The target is a cyclophilin-like domain-containing protein from Pasteurellaceae.

Target sequence: MNVKITLDSGVYSATLANNPTSQSFWQQLPVTSTLDNYGSNEKVVYLKEKLSTQNAPVAYTGKTGDIAYYAPWGNIAMFLDKGPYAPGLIYMGKFNGDLTALSQSTQIKFERAE

Starting antibody Fv, numbered sequentially along each chain: VH: QVQLQESGPGLVKPSETLSLTCTVSGFSISGYRWHWVRQAPGKGLEWLGVIPKPGLAHYNTPFTSRLTISVDTSKNQFSLKLSSVTAADTAVYYCARDDDYLIVHWGQGTLVTVSS VL: EIVLTQSPDFQSVTPKEKVTITCRASQSVELNLHWYQQKPDQSPKLLIKHASILQSGIPSRFSGSGSGTDFTLTINSLEAEDAATYYCQQNKTSQLTFGQGTKLEIK

Co-folded model of the target and the binder:
């Protein structure tokens, strides 16, 4: 599933995996939000509605460029660098754009791409 | 190095509002999640709530009607207000930082006594 | 609300002994269970995260095990400095809870 991502600096793309969590996020698009820092290695988006955790692995360790869902808080996590091992973190896909652009952005919009 | 320091009145009268501030040094308060936890004398730890950013606080359910947690990014501080206090609210109050999804860095704690 | 029940509430222990503390969750928290140590007049300190992973700087005599609803903290050769109260804590949801605590004293 291809997603269009609009940041402060421009338009980029992401590729979502084919799993229940990613599919539930796809159904909520478009999503516009602030893009907040968490630590030095993550940008986060707090969703208004939780995503599906059906069939999700117990834990995941985020990798550079990953898009994931942190179920305990209901947020999207976009990794600028390798993250920690985290129970409740679910892989969703990859950001295909410039990580510097992601790091510097304060707003984000996700839309289904054609 | 992150340092957290609780401050506020050590004595609060019943029915009044308990007000505490946590001053953060070493790091910007933006970009982390900030918790309040309390401990009544001789009792266990009780989580009160968390604020990941201004206006987005989550509270322990019994406290939702009395508790406000807020952030002042310009002062690098976050605060707690607990209204309508009773003697049951006498406790050591800790501020803490969420690090890698876990509460890792704690303040020293400050005792607040609710007494007439 | 996810309730965490620890056992025992209190234990008097001898140095060099193996000590086991349990934590039972009222519903599954998977691996979202953590252990804190609090020495007298000190702030809590994270010992074990995600049920079994030692926090940086924690001595290897501490270990944790379990998943779901039943968890164990083990101290494999108690030292005098381990006299403290131990708490389990879950963050499976944004409604965090602590166990009631287990106090260890040295005989």
């Amino acid at each position: 599933m291809n997603v269009k991502i609009t940041l402060d600096s421009g338009v980029y793309s992401a590729t979502l995996a084919n799993n229940p969590t990613s599919q539930s996020f796809w159904q909520q698009l478009p999503v516009t939000s602030t893009l907040d820092n968490y630590g030095s290695n993550e940008k986060v988006v707090y969703l208004k509605e939780k995503l599906s955790t059906q069939n999700a692995p117990v834990a995941y360790t985020g990798k550079t460029g990953d898009i994931a869902y942190y179920a305990p808080w209901g947020n999207i996590a976009m990794f600028l660098d390798k993250g920690p091992y985290a129970p409740g973190l679910i892989y969703m896909g990859k950001f295909n754009g410039d990580l510097t652009a992601l790091s510097q952005s304060t707003q984000i919009k996700f839309e289904r791409a054609e | 190095q992150v340092q957290l320091q609780e401050s506020g009145p050590g004595l609060v009268k019943p029915s009044e509002t308990l007000s505490l501030t946590c001053t953060v040094s070493g790091f910007s308060i933006s970009g982390y999640r900030w918790h309040w936890v309390r401990q009544a004398p001789g009792k266990g730890l009780e989580w009160l709530g968390v604020i990941p950013k201004p206006g987005l606080a989550h509270y322990n359910t019994p406290f939702t009607s009395r508790l406000t947690i807020s952030v002042d990014t310009s002062k690098n501080q976050f605060s707690l207000k607990l209204s309508s206090v009773t003697a049951a609210d006498t406790a050591v109050y800790y501020c803490a930082r969420d690090d890698d999804y876990l509460i890792v860095h704690w303040g020293q704690g400050t005792l607040v006594t609710v007494s007439s | 609300e996810i309730v965490l029940t620890q056992s025992p509430d209190f234990q008097s222990v001898t140095p060099k002994e193996k000590v086991t503390i349990t934590c039972r969750a009222s519903q599954s928290v998977e691996l979202n269970l953590h252990w804190y140590q609090q020495k007298p007049d000190q702030s809590p300190k994270l010992l074990i995260k995600h049920a079994s992973i030692l926090q940086s700087g924690i001595p290897s005599r501490f270990s944790g095990s379990g998943s779901g609803t039943d968890f164990t903290l083990t101290i494999n050769s108690l030292e005098a400095e381990d006299a403290a109260t131990y708490y389990c804590q879950q963050n499976k949801t944004s409604q965090l809870t602590f166990g009631q605590g287990t106090k260890l004293e040295i005989k």

All structures are predicted, and each effect comes from comparing computed interfaces rather than from measurement.

## Trial 1

The first changes are VH R33Y and VH H58F. The arginine lies against target Y38, Y46 and W73 and hydrogen-bonds to Y46 and N75; the histidine touches W73. Together, the changes greatly increase predicted affinity, and this variant becomes the current lead.

VH Y33 keeps the arginine's contacts except with target N75, VH F58 rests on W73, and VL N32 gains a hydrogen bond to the target P87 backbone. Nonpolar phenylalanine may suit the tryptophan ring better, but neither change is tested alone.

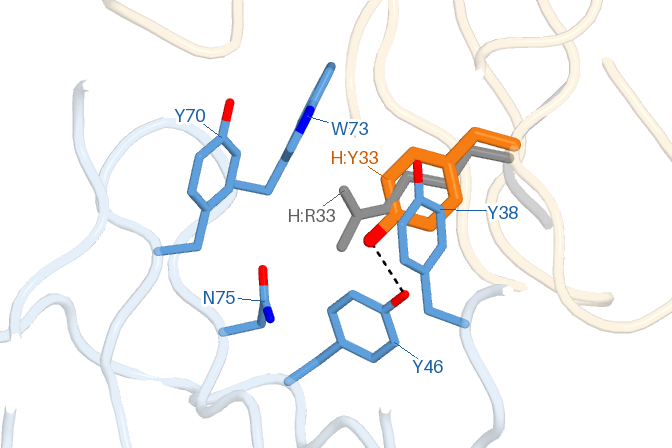
VH R33Y near target Y38, Y46, W73 and N75, with the old side chain gray, the new orange and the target blue. Dashes in these pictures mark polar contacts in a single prediction; some don't hold up in repeat predictions, and the text doesn't count them.

## Trial 2

VH K53H is paired with VL S94Y. The lysine forms a salt bridge with target D36, hydrogen-bonds to T34 and touches Y46; the serine meets P72 and W73. This binder is predicted to underperform the current lead by far.

VL Y94 preserves the serine's contacts, while VH H53 reaches only target D36, through packing and a hydrogen bond. A shorter, mostly neutral histidine probably replaces the charged lysine poorly.

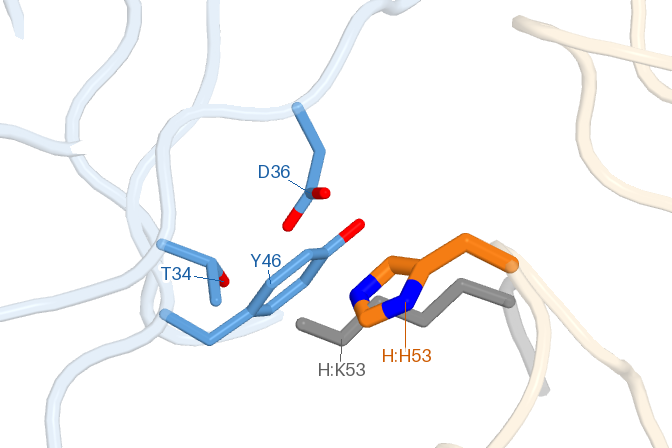
VH K53H beside target T34, D36 and Y46.

## Trial 3

Next come VH Y101M and VL N32M. The tyrosine contacts target Y38, Y70 and W73 and hydrogen-bonds to E42; the asparagine bonds to the P87 backbone. With these changes, the modelled interaction is undermined.

Both methionines still touch the target, but the bonds to its E42 and P87 disappear. Methionine's side chain has no hydrogen-bond donor, which may explain the decline.

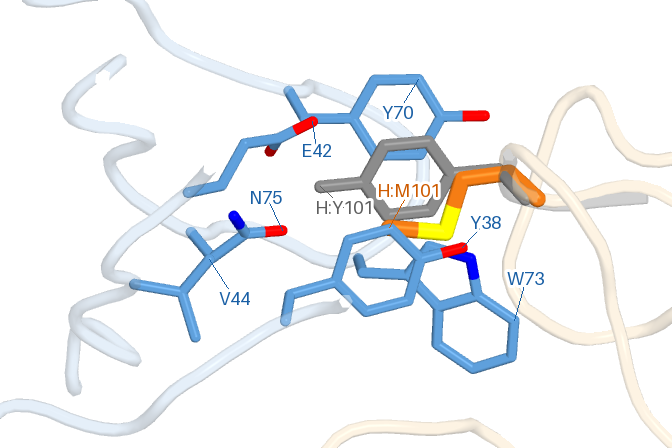
VH Y101M among target Y38, E42, Y70 and W73.

## Trial 4

VH P52L replaces a proline that grazes target Y46, and VH D98E lengthens an aspartate that touches and hydrogen-bonds to target Y38. The computed verdict is improved binding, so both changes join the current lead.

VH L52 settles against target Y46, while VH E98 keeps the hydrogen bond without the packing. Better coverage of the Y46 ring is a plausible reason, although the glutamate may contribute.

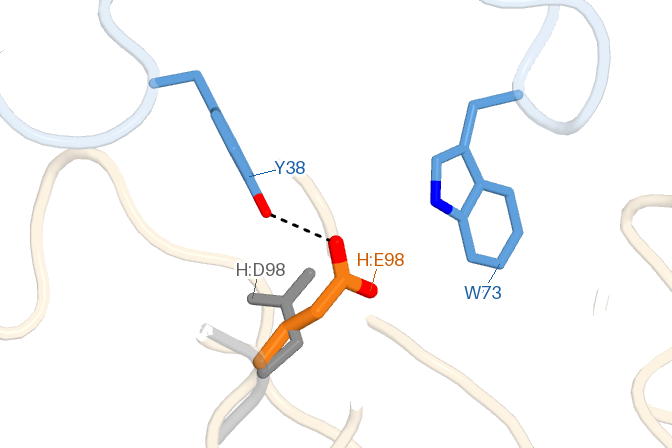
VH D98E near target Y38 and W73.

## Trial 5

VH L52K and VL N32W alter the leucine on target Y46 and the asparagine bonded to target P87. The variant's affinity is estimated to be far lower than that of the current lead.

VH K52 touches target Y46 and W73, and VL W32 keeps the backbone bond while spreading onto target A71, P72 and G88. However, VL E30 leaves target V58, and VL H50 loses its bond to target Y85. The bulky indole may displace its neighbours, and lysine's charge may be costly to bury.

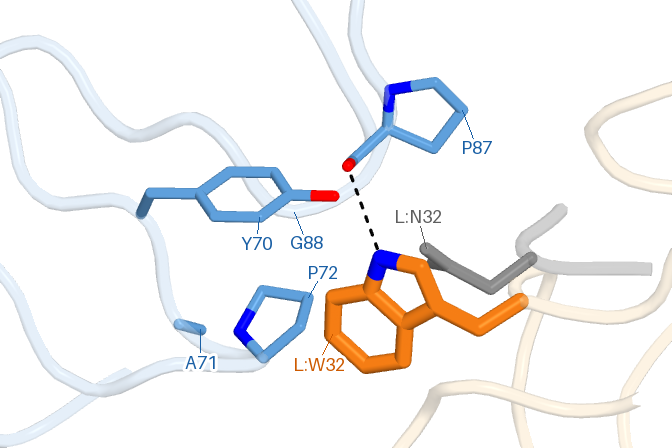
VL N32W among target A71, P72, P87 and G88.

## Trial 6

This trial combines VH G31H with VH Y33L. The glycine bonds backbone to backbone with target G39; the tyrosine contacts Y38, Y46 and W73. With the current lead as the baseline, predicted affinity stays about level, and the changes are not kept.

VH L33 gives up target Y46, whereas VH H31 adds contact with target N37 and further bonding to G39. Gains and losses may cancel.

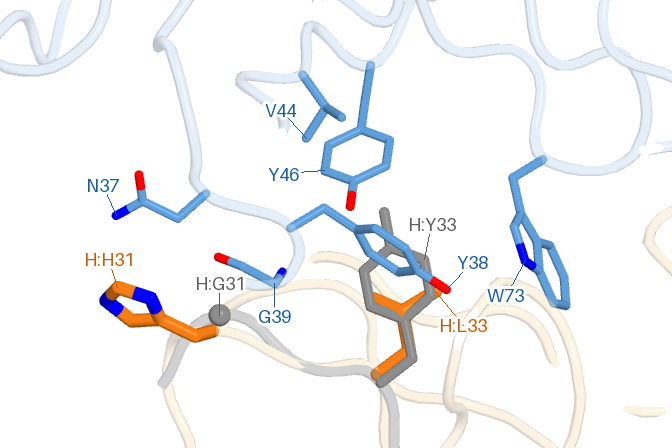
VH Y33L and VH G31H near target N37, Y38, G39, Y46 and W73.

## Trial 7

VH Y101M now accompanies VL H50F. The tyrosine bonds to target Y38 and E42 and lies against Y70, P84 and A86; the histidine touches Y85 and P87 and bonds to the Y85 backbone. These changes sharply decrease the binder's predicted affinity.

VH M101 retains only target Y70 and A86, and VL F50 keeps its packing but cannot hydrogen-bond through its ring. Losing polar anchors on both chains is the likely cost.

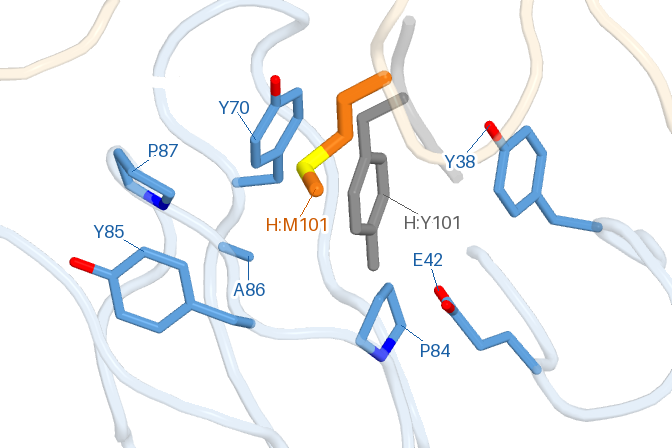
VH Y101M among target Y38, E42, Y70, P84 and A86.

## Trial 8

VL L31W enlarges a leucine resting on target V58 and P87. VL S94V replaces a serine that touches target W73 and shares a backbone hydrogen bond with P72. The resulting binder is expected to fall far short of the current lead.

Both new side chains keep their packing partners, but the backbone bond is lost, as are the contacts of VL E30 with target V58 and VL L96 with target W73. Added bulk or branching may shift these loops.

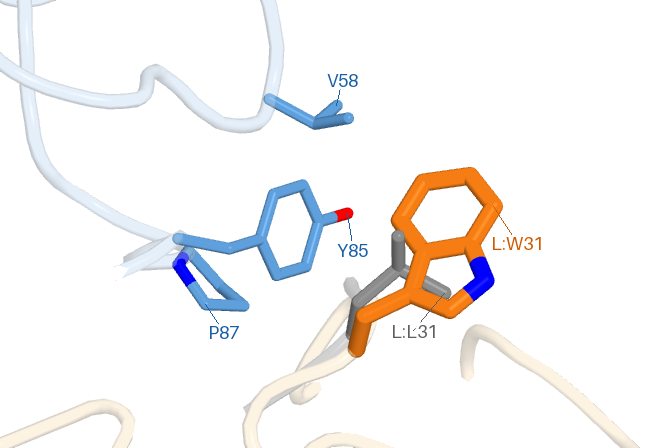
VL L31W beside target V58, Y85 and P87.

## Trial 9

The changes are VH H35Y and VH K53S. The histidine sits against target W73, and the lysine engages T34, D36 and Y46. Owing to this pair, the predicted interaction is severely undermined.

VH Y35 only brushes target W73, and VH S53 makes no lasting contact. As in trial 2, a large drop accompanies loss of the salt bridge, suggesting that it matters, though neither trial isolates it.

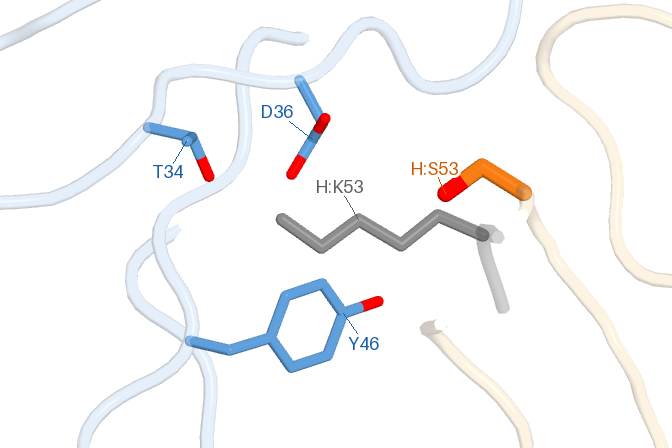
VH K53S beside target T34, D36 and Y46.

## Trial 10

VL T93S and VL L96G trim a threonine that skims target P72 and a leucine that presses on target W73. The modelled verdict is greatly reduced binding.

VL S93 remains marginal, while VL G96 has no steady partner. Glycine probably leaves a gap beside the target tryptophan and may also loosen the loop.

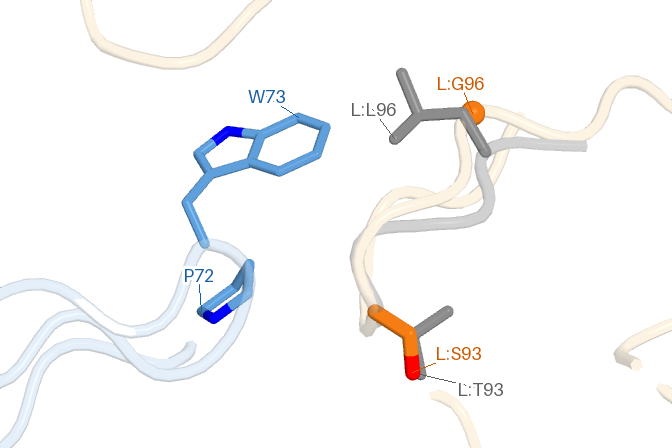
VL T93S and VL L96G near target P72 and W73.

## Trial 11

VH Y33V replaces the ring contacting target Y38, Y46 and W73, and VH F58I replaces another ring on W73. Affinity is estimated to be close to that of the current lead, which stays in place.

VH V33 reaches only target Y38, but VH I58 still touches W73, now joined by VH L52 and VH E98. Neither position seems to require an aromatic ring, perhaps because neighbours compensate.

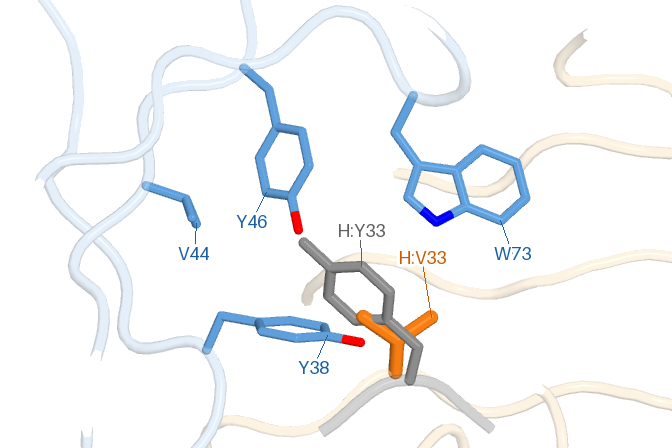
VH Y33V among target Y38, V44, Y46 and W73.

## Trial 12

VH Y101F removes the hydroxyl from the tyrosine bonded to target E42, and VL E30R reverses a charge beside target V58. Relative to the current lead, the pair lowers predicted affinity.

VL R30 keeps target V58 and adds a bond to the A56 backbone. VH F101 preserves every contact except the bond to target E42. This points to the hydroxyl's value, although the charge reversal could also be responsible.

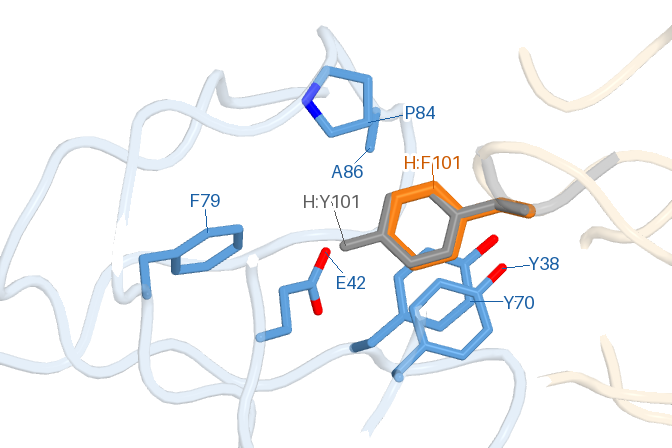
VH Y101F among target Y38, E42, Y70, P84 and A86.

## Trial 13

VH G31S changes the glycine bonded to target G39, while VH Y33R exchanges the tyrosine on target Y38, Y46 and W73 for the starting arginine. The changes increase the binder's predicted affinity, and both enter the current lead.

VH S31 keeps the backbone bond. VH R33 matches the tyrosine's contacts and also hydrogen-bonds to target N75, while VH E98 engages target Y38 more fully. Arginine plausibly suits this site by laying its stem along the rings and offering a polar tip, though the serine's share is unknown. VL S94 loses its bond to target P72, so that loss alone is unlikely to explain trial 8.

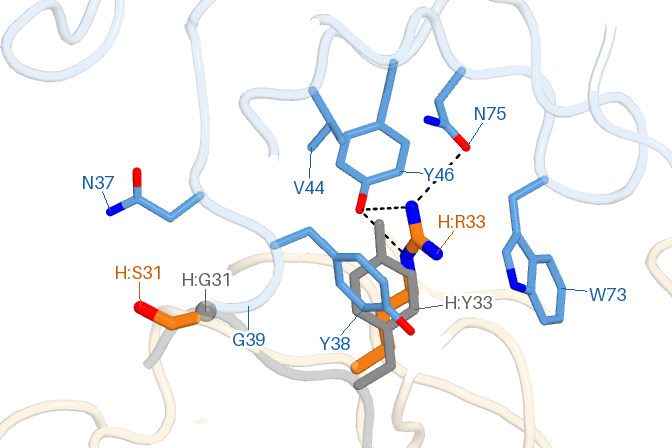
VH Y33R and VH G31S near target Y38, G39, Y46, W73 and N75.

## Trial 14

VH E98M replaces a glutamate hydrogen-bonded to target Y38 and W73, and VL N32F replaces the asparagine bonded to target P87. This binder is predicted to underperform the current lead by a wide margin.

VH M98 lies against target Y38 and W73, and VL F32 against target P72, P87 and G88, but neither hydrogen-bonds to them. VH R33 also loses its bond to target N75. Nonpolar contact apparently cannot replace this polar network.

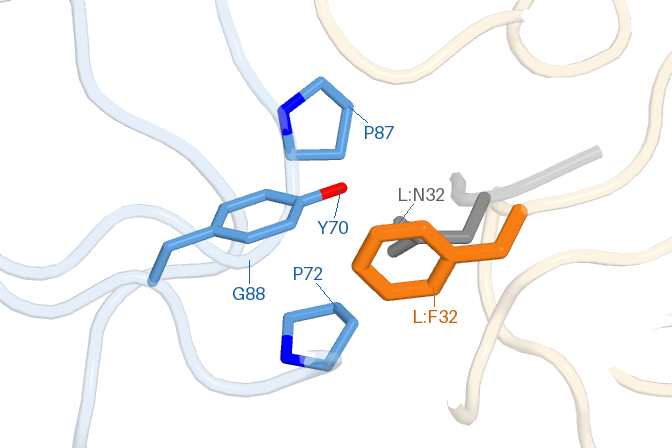
VL N32F among target Y70, P72, P87 and G88.

## Trial 15

VH R33N shortens the arginine spanning target Y38, Y46, W73 and N75, and VH V50W enlarges a valine on W73. With these changes, the computed interaction is strongly undermined.

VH N33 scarcely reaches target Y38 and Y46. VH W50 covers target Y46 and W73, but VH L52 and VH F58 lose touch with W73. Since shorter residues at VH 33 are tolerated in trials 6 and 11, crowding by tryptophan or asparagine's polarity seems a likelier cause than length alone.

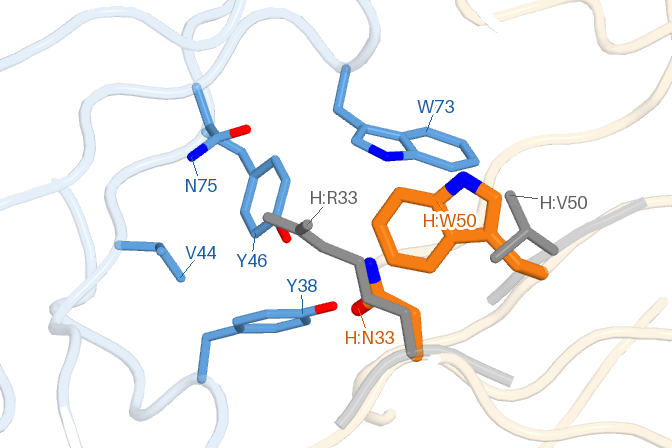
VH R33N and VH V50W near target Y38, Y46, W73 and N75.

## Trial 16

VH Y101V is combined with VL L96M. The tyrosine contacts target Y38, E42, Y70, P84 and A86, and the leucine touches W73. Against the current lead, the pair lowers expected affinity.

VL M96 still meets target W73, whereas VH V101 keeps only its backbone bond to target Y38 and contact with Y70. Valine is probably too small to fill the site, and it offers E42 no hydroxyl.

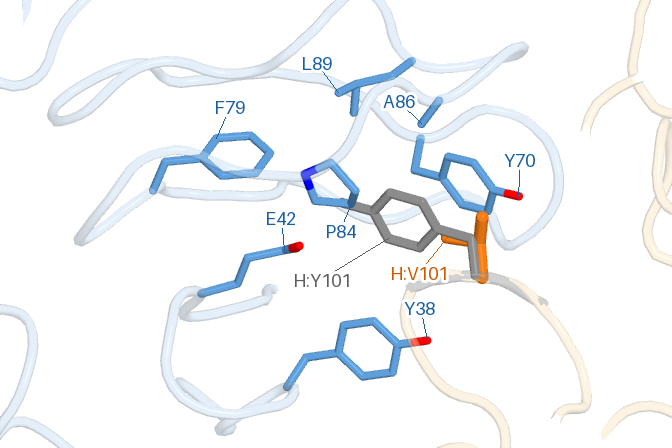
VH Y101V among target Y38, E42, Y70, P84 and A86.

## What the target wants from a binder

The best design overall comes from trial 13. It differs from the start by VH G31S, P52L, H58F and D98E and is predicted to bind far better, with a confidently modelled interface.

Final sequence: VH: QVQLQESGPGLVKPSETLSLTCTVSGFSISSYRWHWVRQAPGKGLEWLGVILKPGLAFYNTPFTSRLTISVDTSKNQFSLKLSSVTAADTAVYYCAREDDYLIVHWGQGTLVTVSS VL: EIVLTQSPDFQSVTPKEKVTITCRASQSVELNLHWYQQKPDQSPKLLIKHASILQSGIPSRFSGSGSGTDFTLTINSLEAEDAATYYCQQNKTSQLTFGQGTKLEIK

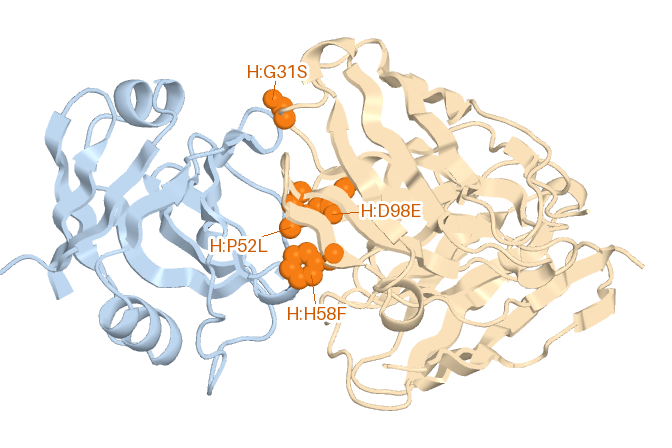
The final complex, with the target pale blue, the binder pale orange and side chains that differ from the start as orange spheres.

The predictions favor covering the target's aromatic Y38, Y46 and W73 with well-fitted side chains: arginine at VH 33, supported by nonpolar VH V50, VH L52, VH F58 and VL L96. VH 31 and VH 33 appear to allow some variety, though paired changes make every single-position preference an inference.

They also favor specific polar partners around that patch: lysine at VH 53 for target D36, glutamate at VH 98 for Y38 and W73, and tyrosine at VH 101 for E42 and the surrounding surface. VL N32 and VL H50 supply hydrogen bonds to the target backbone at P87 and Y85.

The models argue against trading these polar groups for nonpolar ones, stripping VL 96 to glycine, or introducing large rings at VH 50, VL 31 or VL 32. Extra contact appears useful only when neighbouring packing and the main polar anchors survive.